Researcher: The target is the high-potential iron-sulfur protein from Pseudomonadota.

Target sequence: MPLTRRHFMILVTSVASTTVLPNGAQAAAPVLSENDPTALALGYKADASKVDKAKFSRYQSGQTCANCQLYQGAAGSEMGPCSTYGGKLVFAKGWCNAYVKKT

Starting binder sequence: SEEEEAMAKQMLKMWQKMIKVAERIVRKLEREARRGGRKARRKVRKLKRLMEEMKREMEKIFRREPSRGEIEEAMRLMPKFILKMVAIMD

Here is the predicted structure of the unmutated complex.
Amino acid sequence: MPLTRRHFMILVTSVASTTVLPNGAQAAAPVLSENDPTALALGYKADASKVDKAKFSRYQSGQTCANCQLYQGAAGSEMGPCSTYGGKLVFAKGWCNAYVKKT
Amino acid sequence: SEEEEAMAKQMLKMWQKMIKVAERIVRKLEREARRGGRKARRKVRKLKRLMEEMKREMEKIFRREPSRGEIEEAMRLMPKFILKMVAIMD
Repeated sequence: MPLTRRHFMILVTSVASTTVLPNGAQAAAPVLSENDPTALALGYKADASKVDKAKFSRYQSGQTCANCQLYQGAAGSEMGPCSTYGGKLVFAKGWCNAYVKKT
Repeated sequence: SEEEEAMAKQMLKMWQKMIKVAERIVRKLEREARRGGRKARRKVRKLKRLMEEMKREMEKIFRREPSRGEIEEAMRLMPKFILKMVAIMD
């Protein structure tokens, strides 16, 4: 795995972000941690299949960040910015309790 | 600077999306309130007040070119408003 580009080098998990930020001097937006206090309060999981359905009963199968109104990642991206977390990057396959279906 | 201007535009767009979500939820709850839901009427009042707060903060921060610190403040306020909105929906 090529790790030759430290700061424009986002590890393999951020390859799409690297291609979108070609020479970006812009600080790459941080990836939301599942342990972030807001993420914990909203039950965010990077993988929606791991959501605590007993605690977050609004979850319904098929709901992900990819089809959420507050998600700003490009279609097909592995991750992208989310308004709920101030623009931090969330995984497109994730979910949190602020989910609102995209219209 | 051009970088700060771009960050401010992006942040304003995020705030507008947050407020649009609140507006959609209000319309949904208003339909429930018209069908006689007292709980829905209370949620509508609470959410409208929260939405007014969101709009006031947006106008305060973005009425002129915001500083980097004001953009960071806007970033910190969004999760607080989202958490309150979710709590009202509870």

Modeller: Every structure and effect here comes from a model's prediction of the interface, not from measurement.

Researcher: With the starting binder as the reference, what does M11->H/V21->A/P79->M/V86->K do?

Modeller: The modelled interface deteriorates sharply, leaving no reliable placement for the binder. In the reference, binder V21 rests on target Q69, L70 and V100, P79 on target T38, and V86 on target L42, N97 and A98, while M11 only grazes target G86. Shrinking one valine and replacing the other with a charge could spoil nonpolar packing, but no edit is isolated.

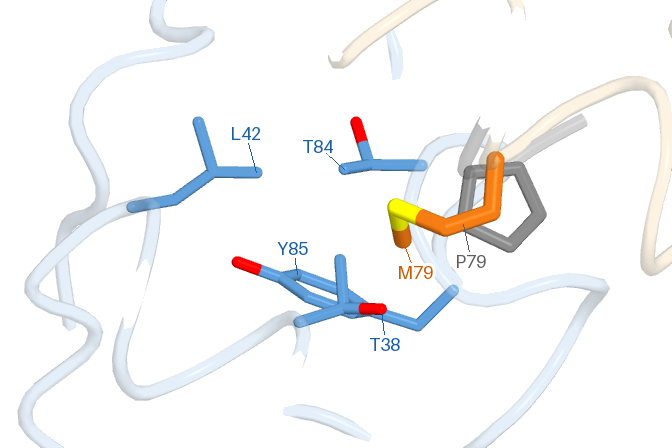
P79->M, overlaid on the reference pose near target T38, L42, T84 and Y85, with the old side chain gray, the new one orange and target residues blue. In every panel, a dashed line is a polar contact in that particular model; the text follows the consensus of the predictions, so the two can differ.

Researcher: What about L83->H alone?

Modeller: The design is far less likely to bind, by the model. Binder L83, on helix 3, packs against target T38 and L42, whereas the histidine variant has no dependable pose. A polar ring probably suits that patch poorly.

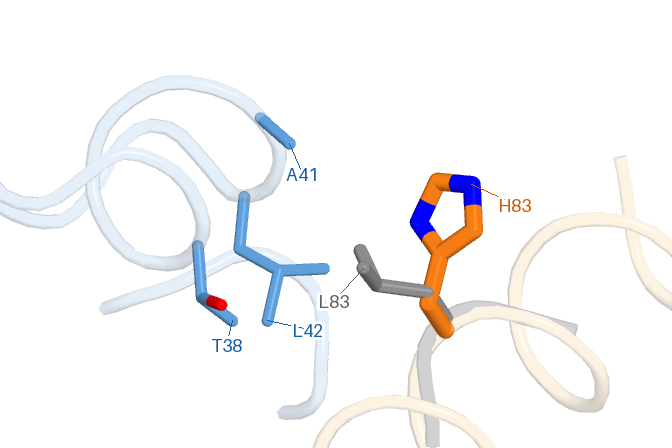
L83->H, overlaid on the reference pose beside target T38, A41 and L42.

Researcher: And M11->E/K17->Q/V21->L/D90->Y?

Modeller: Predicted binding becomes much less likely, and the pose is uncertain. Of these binder residues, only V21 on helix 1 is well packed against the target beforehand. Leucine may be too bulky there, though the other edits could contribute.

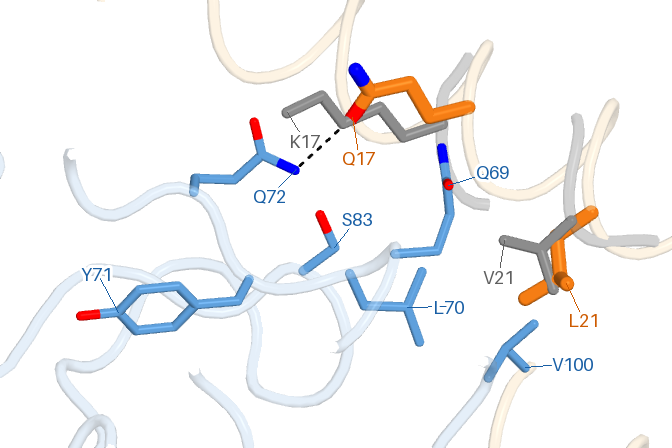
V21->L and K17->Q with target Q69, L70, Y71, Q72 and V100.

Researcher: How does I82->T fare?

Modeller: The modelled interface improves greatly, and this design becomes the reference. Both side chains pack against target T84 from helix 3, so the contacts do not explain the gain. A smaller, more polar residue may simply be a better neighbor for that threonine.

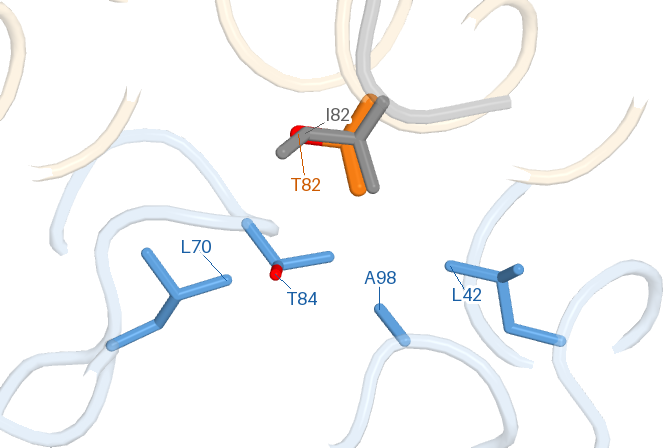
I82->T among target L42, L70, T84 and A98.

Researcher: With binder T82 in place, what does L83->A do?

Modeller: It makes binding far less likely, by the model. Leucine covers target T38 and L42, but alanine hardly reaches L42. The binder shifts, bringing its K17 against target Q69, which apparently cannot make up for the lost hydrophobic contact.

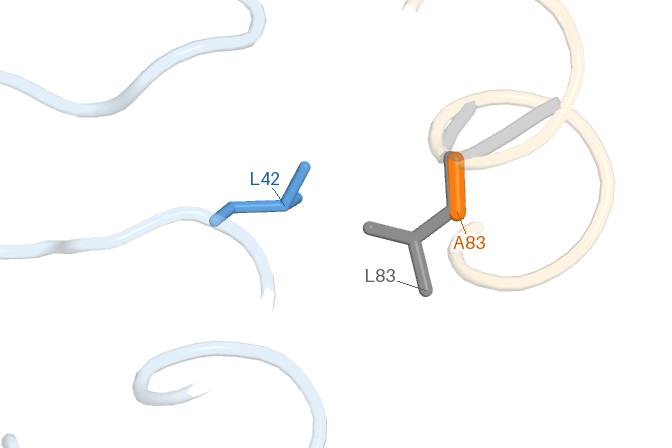
L83->A near target L42, with the old binder overlaid on the new pose.

Researcher: What happens with M75->K?

Modeller: The modelled interface improves, and the edit joins the reference. This helix 3 position only brushes target G86 with either side chain. The pose changes, however, and binder K9 now meets target V15, so the benefit may be indirect. Lysine is also generally comfortable at an interface's wet edge.

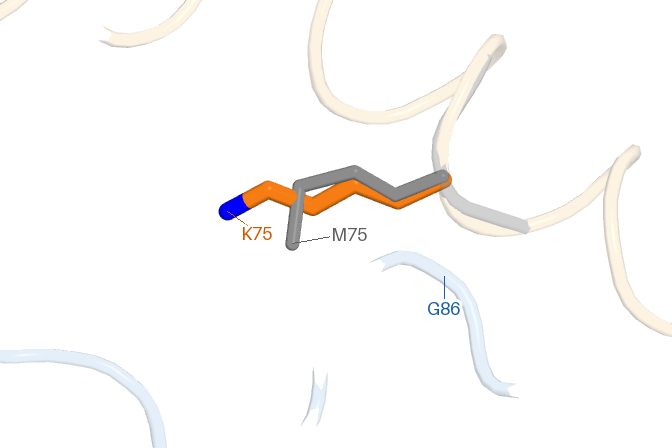
M75->K near target G86, with the old binder overlaid on the new pose.

Researcher: And L83->Y?

Modeller: The model finds this design much less likely to bind. Tyrosine keeps the contact with target L42 but trades target T38 for A41. Its long, rigid ring seems unable to reproduce leucine's fit.

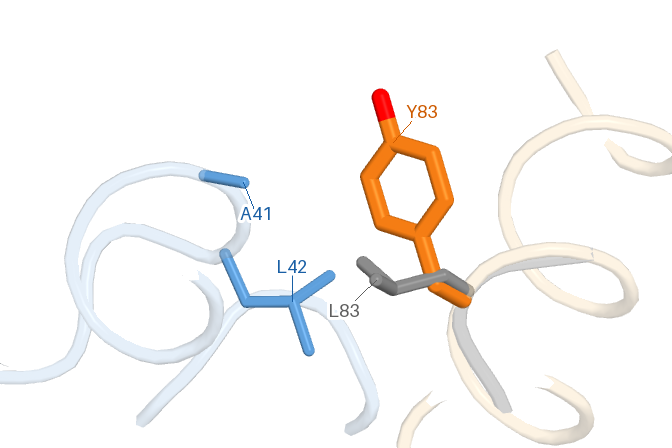
L83->Y beside target A41 and L42, with the old binder overlaid on the new pose.

Researcher: What comes of R24->Q/F62->W/L83->Y/D90->V?

Modeller: The modelled interface deteriorates badly. Binder R24, on helix 1, hydrogen-bonds to the backbone of target K101 and lies against T103; the shorter glutamine bonds to target Q69 instead. Valine removes the salt bridge that binder D90 makes with target R58 in this reference, and binder position 62 has no lasting contact either way. The pose moves, and tyrosine again abandons target T38. That edit is damaging alone, so the cost of the others is unclear.

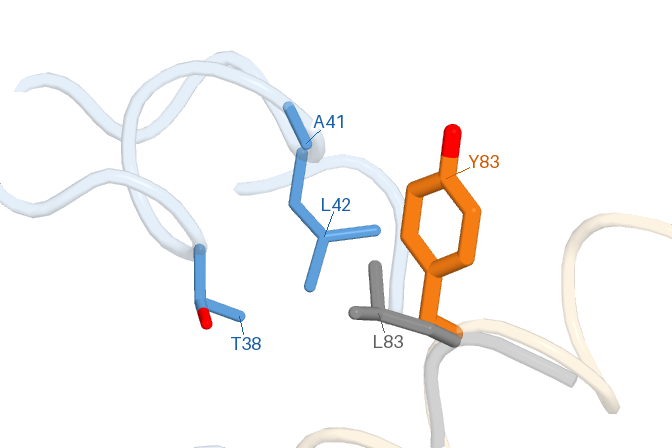
L83->Y with target T38, A41 and L42.

Researcher: What does E2->P do?

Modeller: The modelled interface is essentially unchanged, and the reference stays. Neither residue engages the target, and proline is often tolerated at the start of a helix. Binder K9 loses target V15, which suggests that contact matters little.

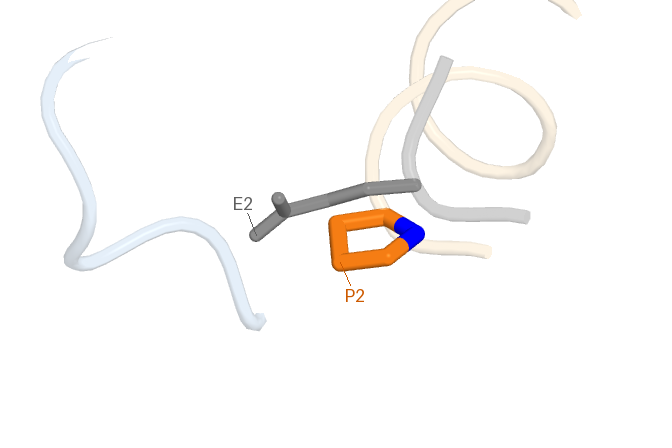
E2->P, with the old binder overlaid on the new pose and no target residue near enough to draw.

Researcher: And E59->D?

Modeller: Binding is about as likely as before, by the model, so the edit is not kept. It shortens a helix 2 side chain while preserving its charge, and neither version holds a contact with the target.

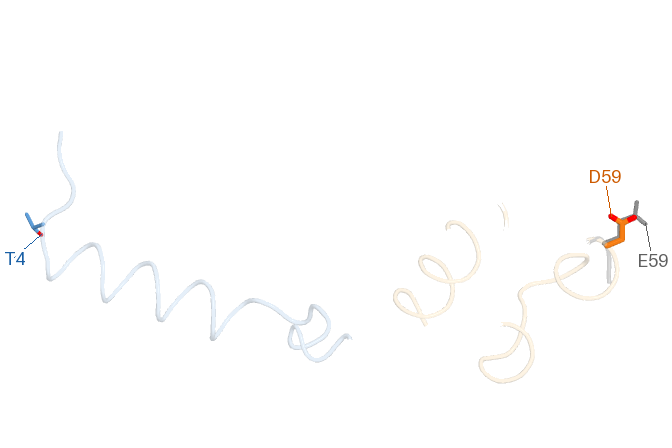
E59->D with target T4.

Researcher: How about A22->M/R24->E/R56->E/T82->I?

Modeller: The design is far less likely to bind, by the model, and has no trustworthy pose. Binder A22 and R56 have no stable target contacts to lose. Glutamate cannot donate R24's hydrogen bond to the target K101 backbone, and T82->I undoes the earlier gain beside target T84. Both are plausible causes, but this trial cannot separate them.

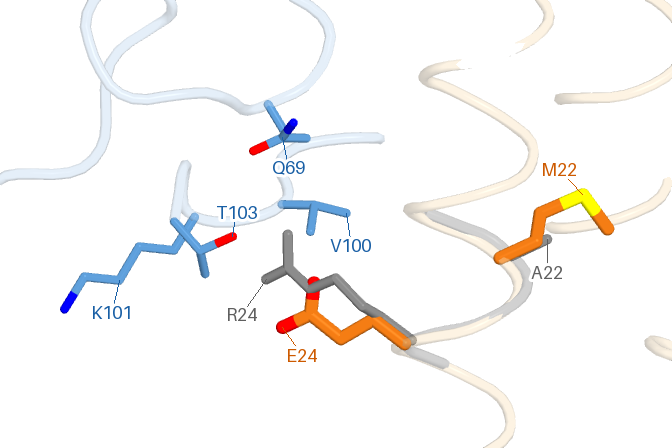
R24->E and A22->M, overlaid on the reference pose near target Q69, V100, K101 and T103.

Researcher: What is the result of A6->L/V21->L/F62->L/R63->G?

Modeller: The modelled interface deteriorates severely. Binder L21 keeps target L70 and V100 but loses valine's contact with Q69. Binder L6 skims target N23, while positions 62 and 63 remain unengaged. In the shifted pose, binder M18 meets target S83 and R24 bonds to target T103, so new contacts need not mean a better design. The larger leucine may displace helix 1, or the other edits may unsettle the fold.

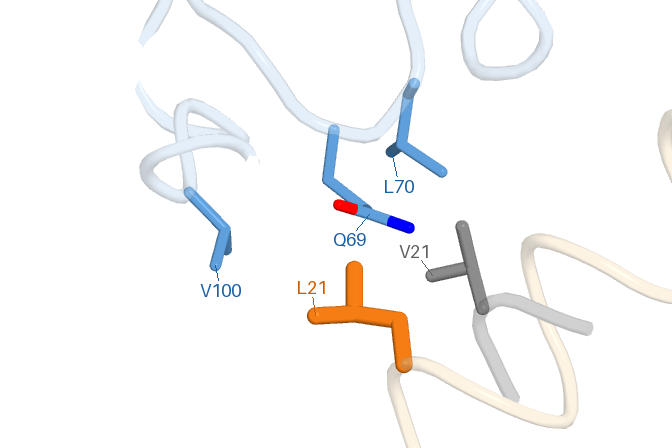
V21->L against target Q69, L70 and V100.

Researcher: And V21->L/F62->L/M78->S/L83->M?

Modeller: By the model, binding is much less likely, with no clear placement. Three packing residues change together: binder V21, L83 and M78, which lies over target S83 and G86 from helix 3. Serine is probably too short to cover that surface, though the blame cannot be assigned to one edit.

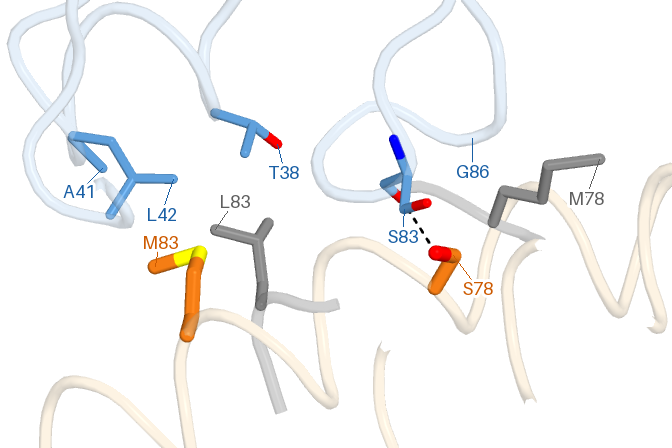
L83->M and M78->S with target T38, A41, L42, S83 and G86.

Researcher: What does L12->F/R24->M/R63->M/P79->A give?

Modeller: The modelled interface deteriorates. Binder M24 packs against target Q69 but cannot make arginine's bond to target K101. Binder F12 loses leucine's contact with target V12, A79 only grazes target T38 where proline sat against it, and position 63 stays unengaged. As the binder moves, its M14 and K17 leave target Q72 and gain target G86 and Q69, respectively. Any of these changes could contribute.

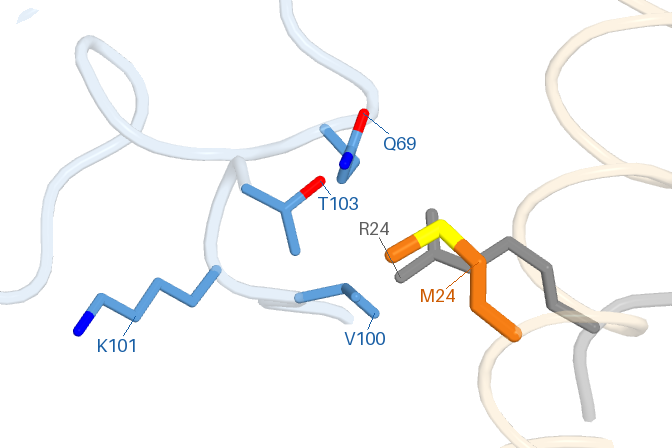
R24->M near target Q69, V100, K101 and T103.

Researcher: How does L12->M/R24->K/F62->L/K75->L compare?

Modeller: It is less likely to bind than the reference, by the model. Binder K24 retains the bond to the target K101 backbone but loses T103, and binder M12 lets go of target V12. The pose shifts, with binder L75 settling on target G86 and M18 on target S83. Arginine may offer more than its charge, though removing the favorable K75 is another possible cause.

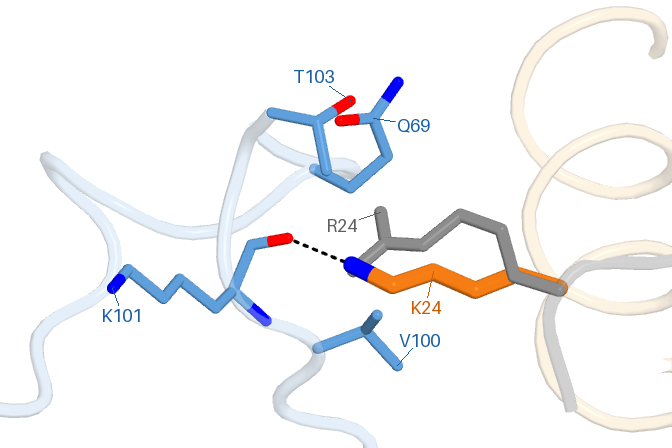
R24->K near target Q69, V100, K101 and T103.

Researcher: And Q10->N?

Modeller: The modelled interface holds roughly level, and the reference stands. The pose moves, and this helix 1 residue exchanges glancing contacts with target A25 and P81 for one with target N23. Either amide seems acceptable at the periphery.

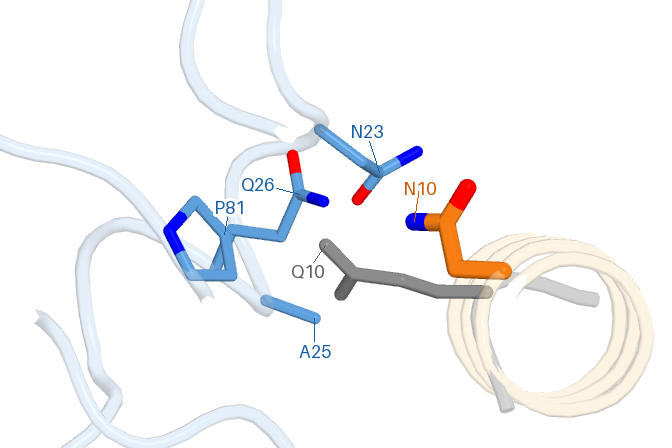
Q10->N with target N23, A25, Q26 and P81.

Researcher: What about A6->Q/L12->N/R24->P/M78->E?

Modeller: Predicted binding is far less likely, and no convincing pose emerges. Proline removes the side chain that bonds to target K101 and may break helix 1. Glutamate brings a charge where binder M78 covers target S83 and G86, and asparagine replaces the leucine beside target V12. Their separate effects are unknown.

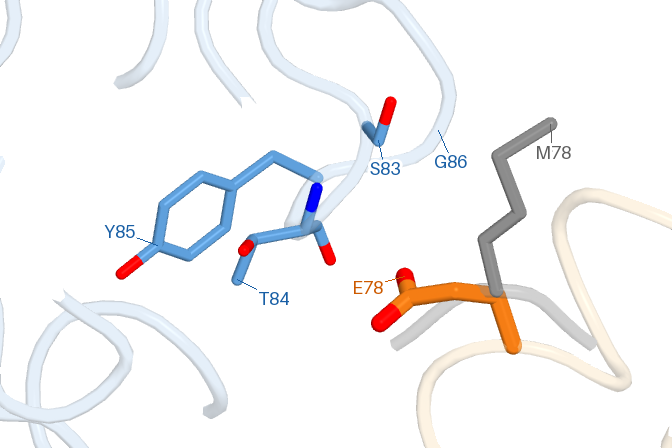
M78->E, overlaid on the reference pose beside target S83, T84, Y85 and G86.

Researcher: What happens with K17->Q/I25->H/M58->R/E65->R?

Modeller: The design is more likely to bind, by the model, and becomes the reference. On helix 1, binder K17's packing against target Q72 gives way to a hydrogen bond from Q17 to target Q69. In the adjusted pose, binder R24 also bonds to Q69, and H25 newly brushes target V100. The new arginines, in helix 2 and a loop, make no persistent target contact. Pairing with Q69's amide is a plausible explanation, but K17->Q never appears alone, and it also belongs to an earlier combination that fares much worse.

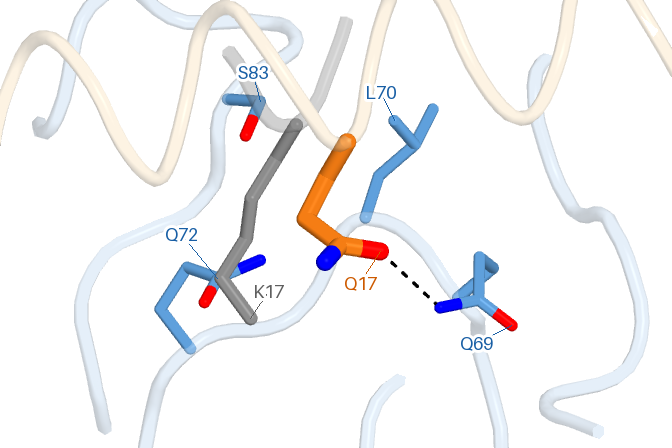
K17->Q with target Q69, L70, Q72 and S83.

Researcher: Which design comes out best overall?

Modeller: The one carrying K17->Q/I25->H/M58->R/E65->R/M75->K/I82->T. By the model, it is far more likely to bind than the starting binder, and its interface is confidently predicted.

Final binder sequence: SEEEEAMAKQMLKMWQQMIKVAERHVRKLEREARRGGRKARRKVRKLKRLMEEMKREREKIFRRRPSRGEIEEAKRLMPKFTLKMVAIMD

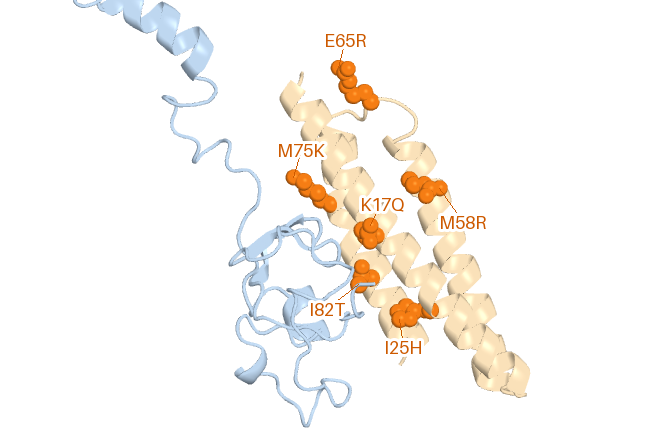
The whole final complex, with the target pale blue, the binder pale orange and side chains that differ from the start as orange spheres.

Researcher: So what does this target want from a binder?

Modeller: The predictions favor closely fitted nonpolar side chains on helices 1 and 3, supported by a few polar ones. The clearest evidence, from single edits, is on helix 3. Binder position 83 favors leucine against target T38 and L42, well ahead of histidine, alanine or tyrosine. Position 82 favors threonine over isoleucine beside target T84, and position 75 lysine over methionine.

The rest is inferred from contacts and combined edits. On helix 3, binder M78 covers target S83 and G86, P79 meets target T38 and Y85, and V86 meets target L42 and A98. On helix 1, binder M14, which is never edited, packs against target Q72, S83 and G87, while V21 fits target Q69, L70 and V100. Binder Q17 and R24 hydrogen-bond to target Q69, and R24 also reaches the target K101 backbone.

The predictions therefore favor keeping leucine at binder position 83, threonine at 82 and arginine at 24, while avoiding a change of size at 21, charges at 78 or 86, and proline at 24 within helix 1.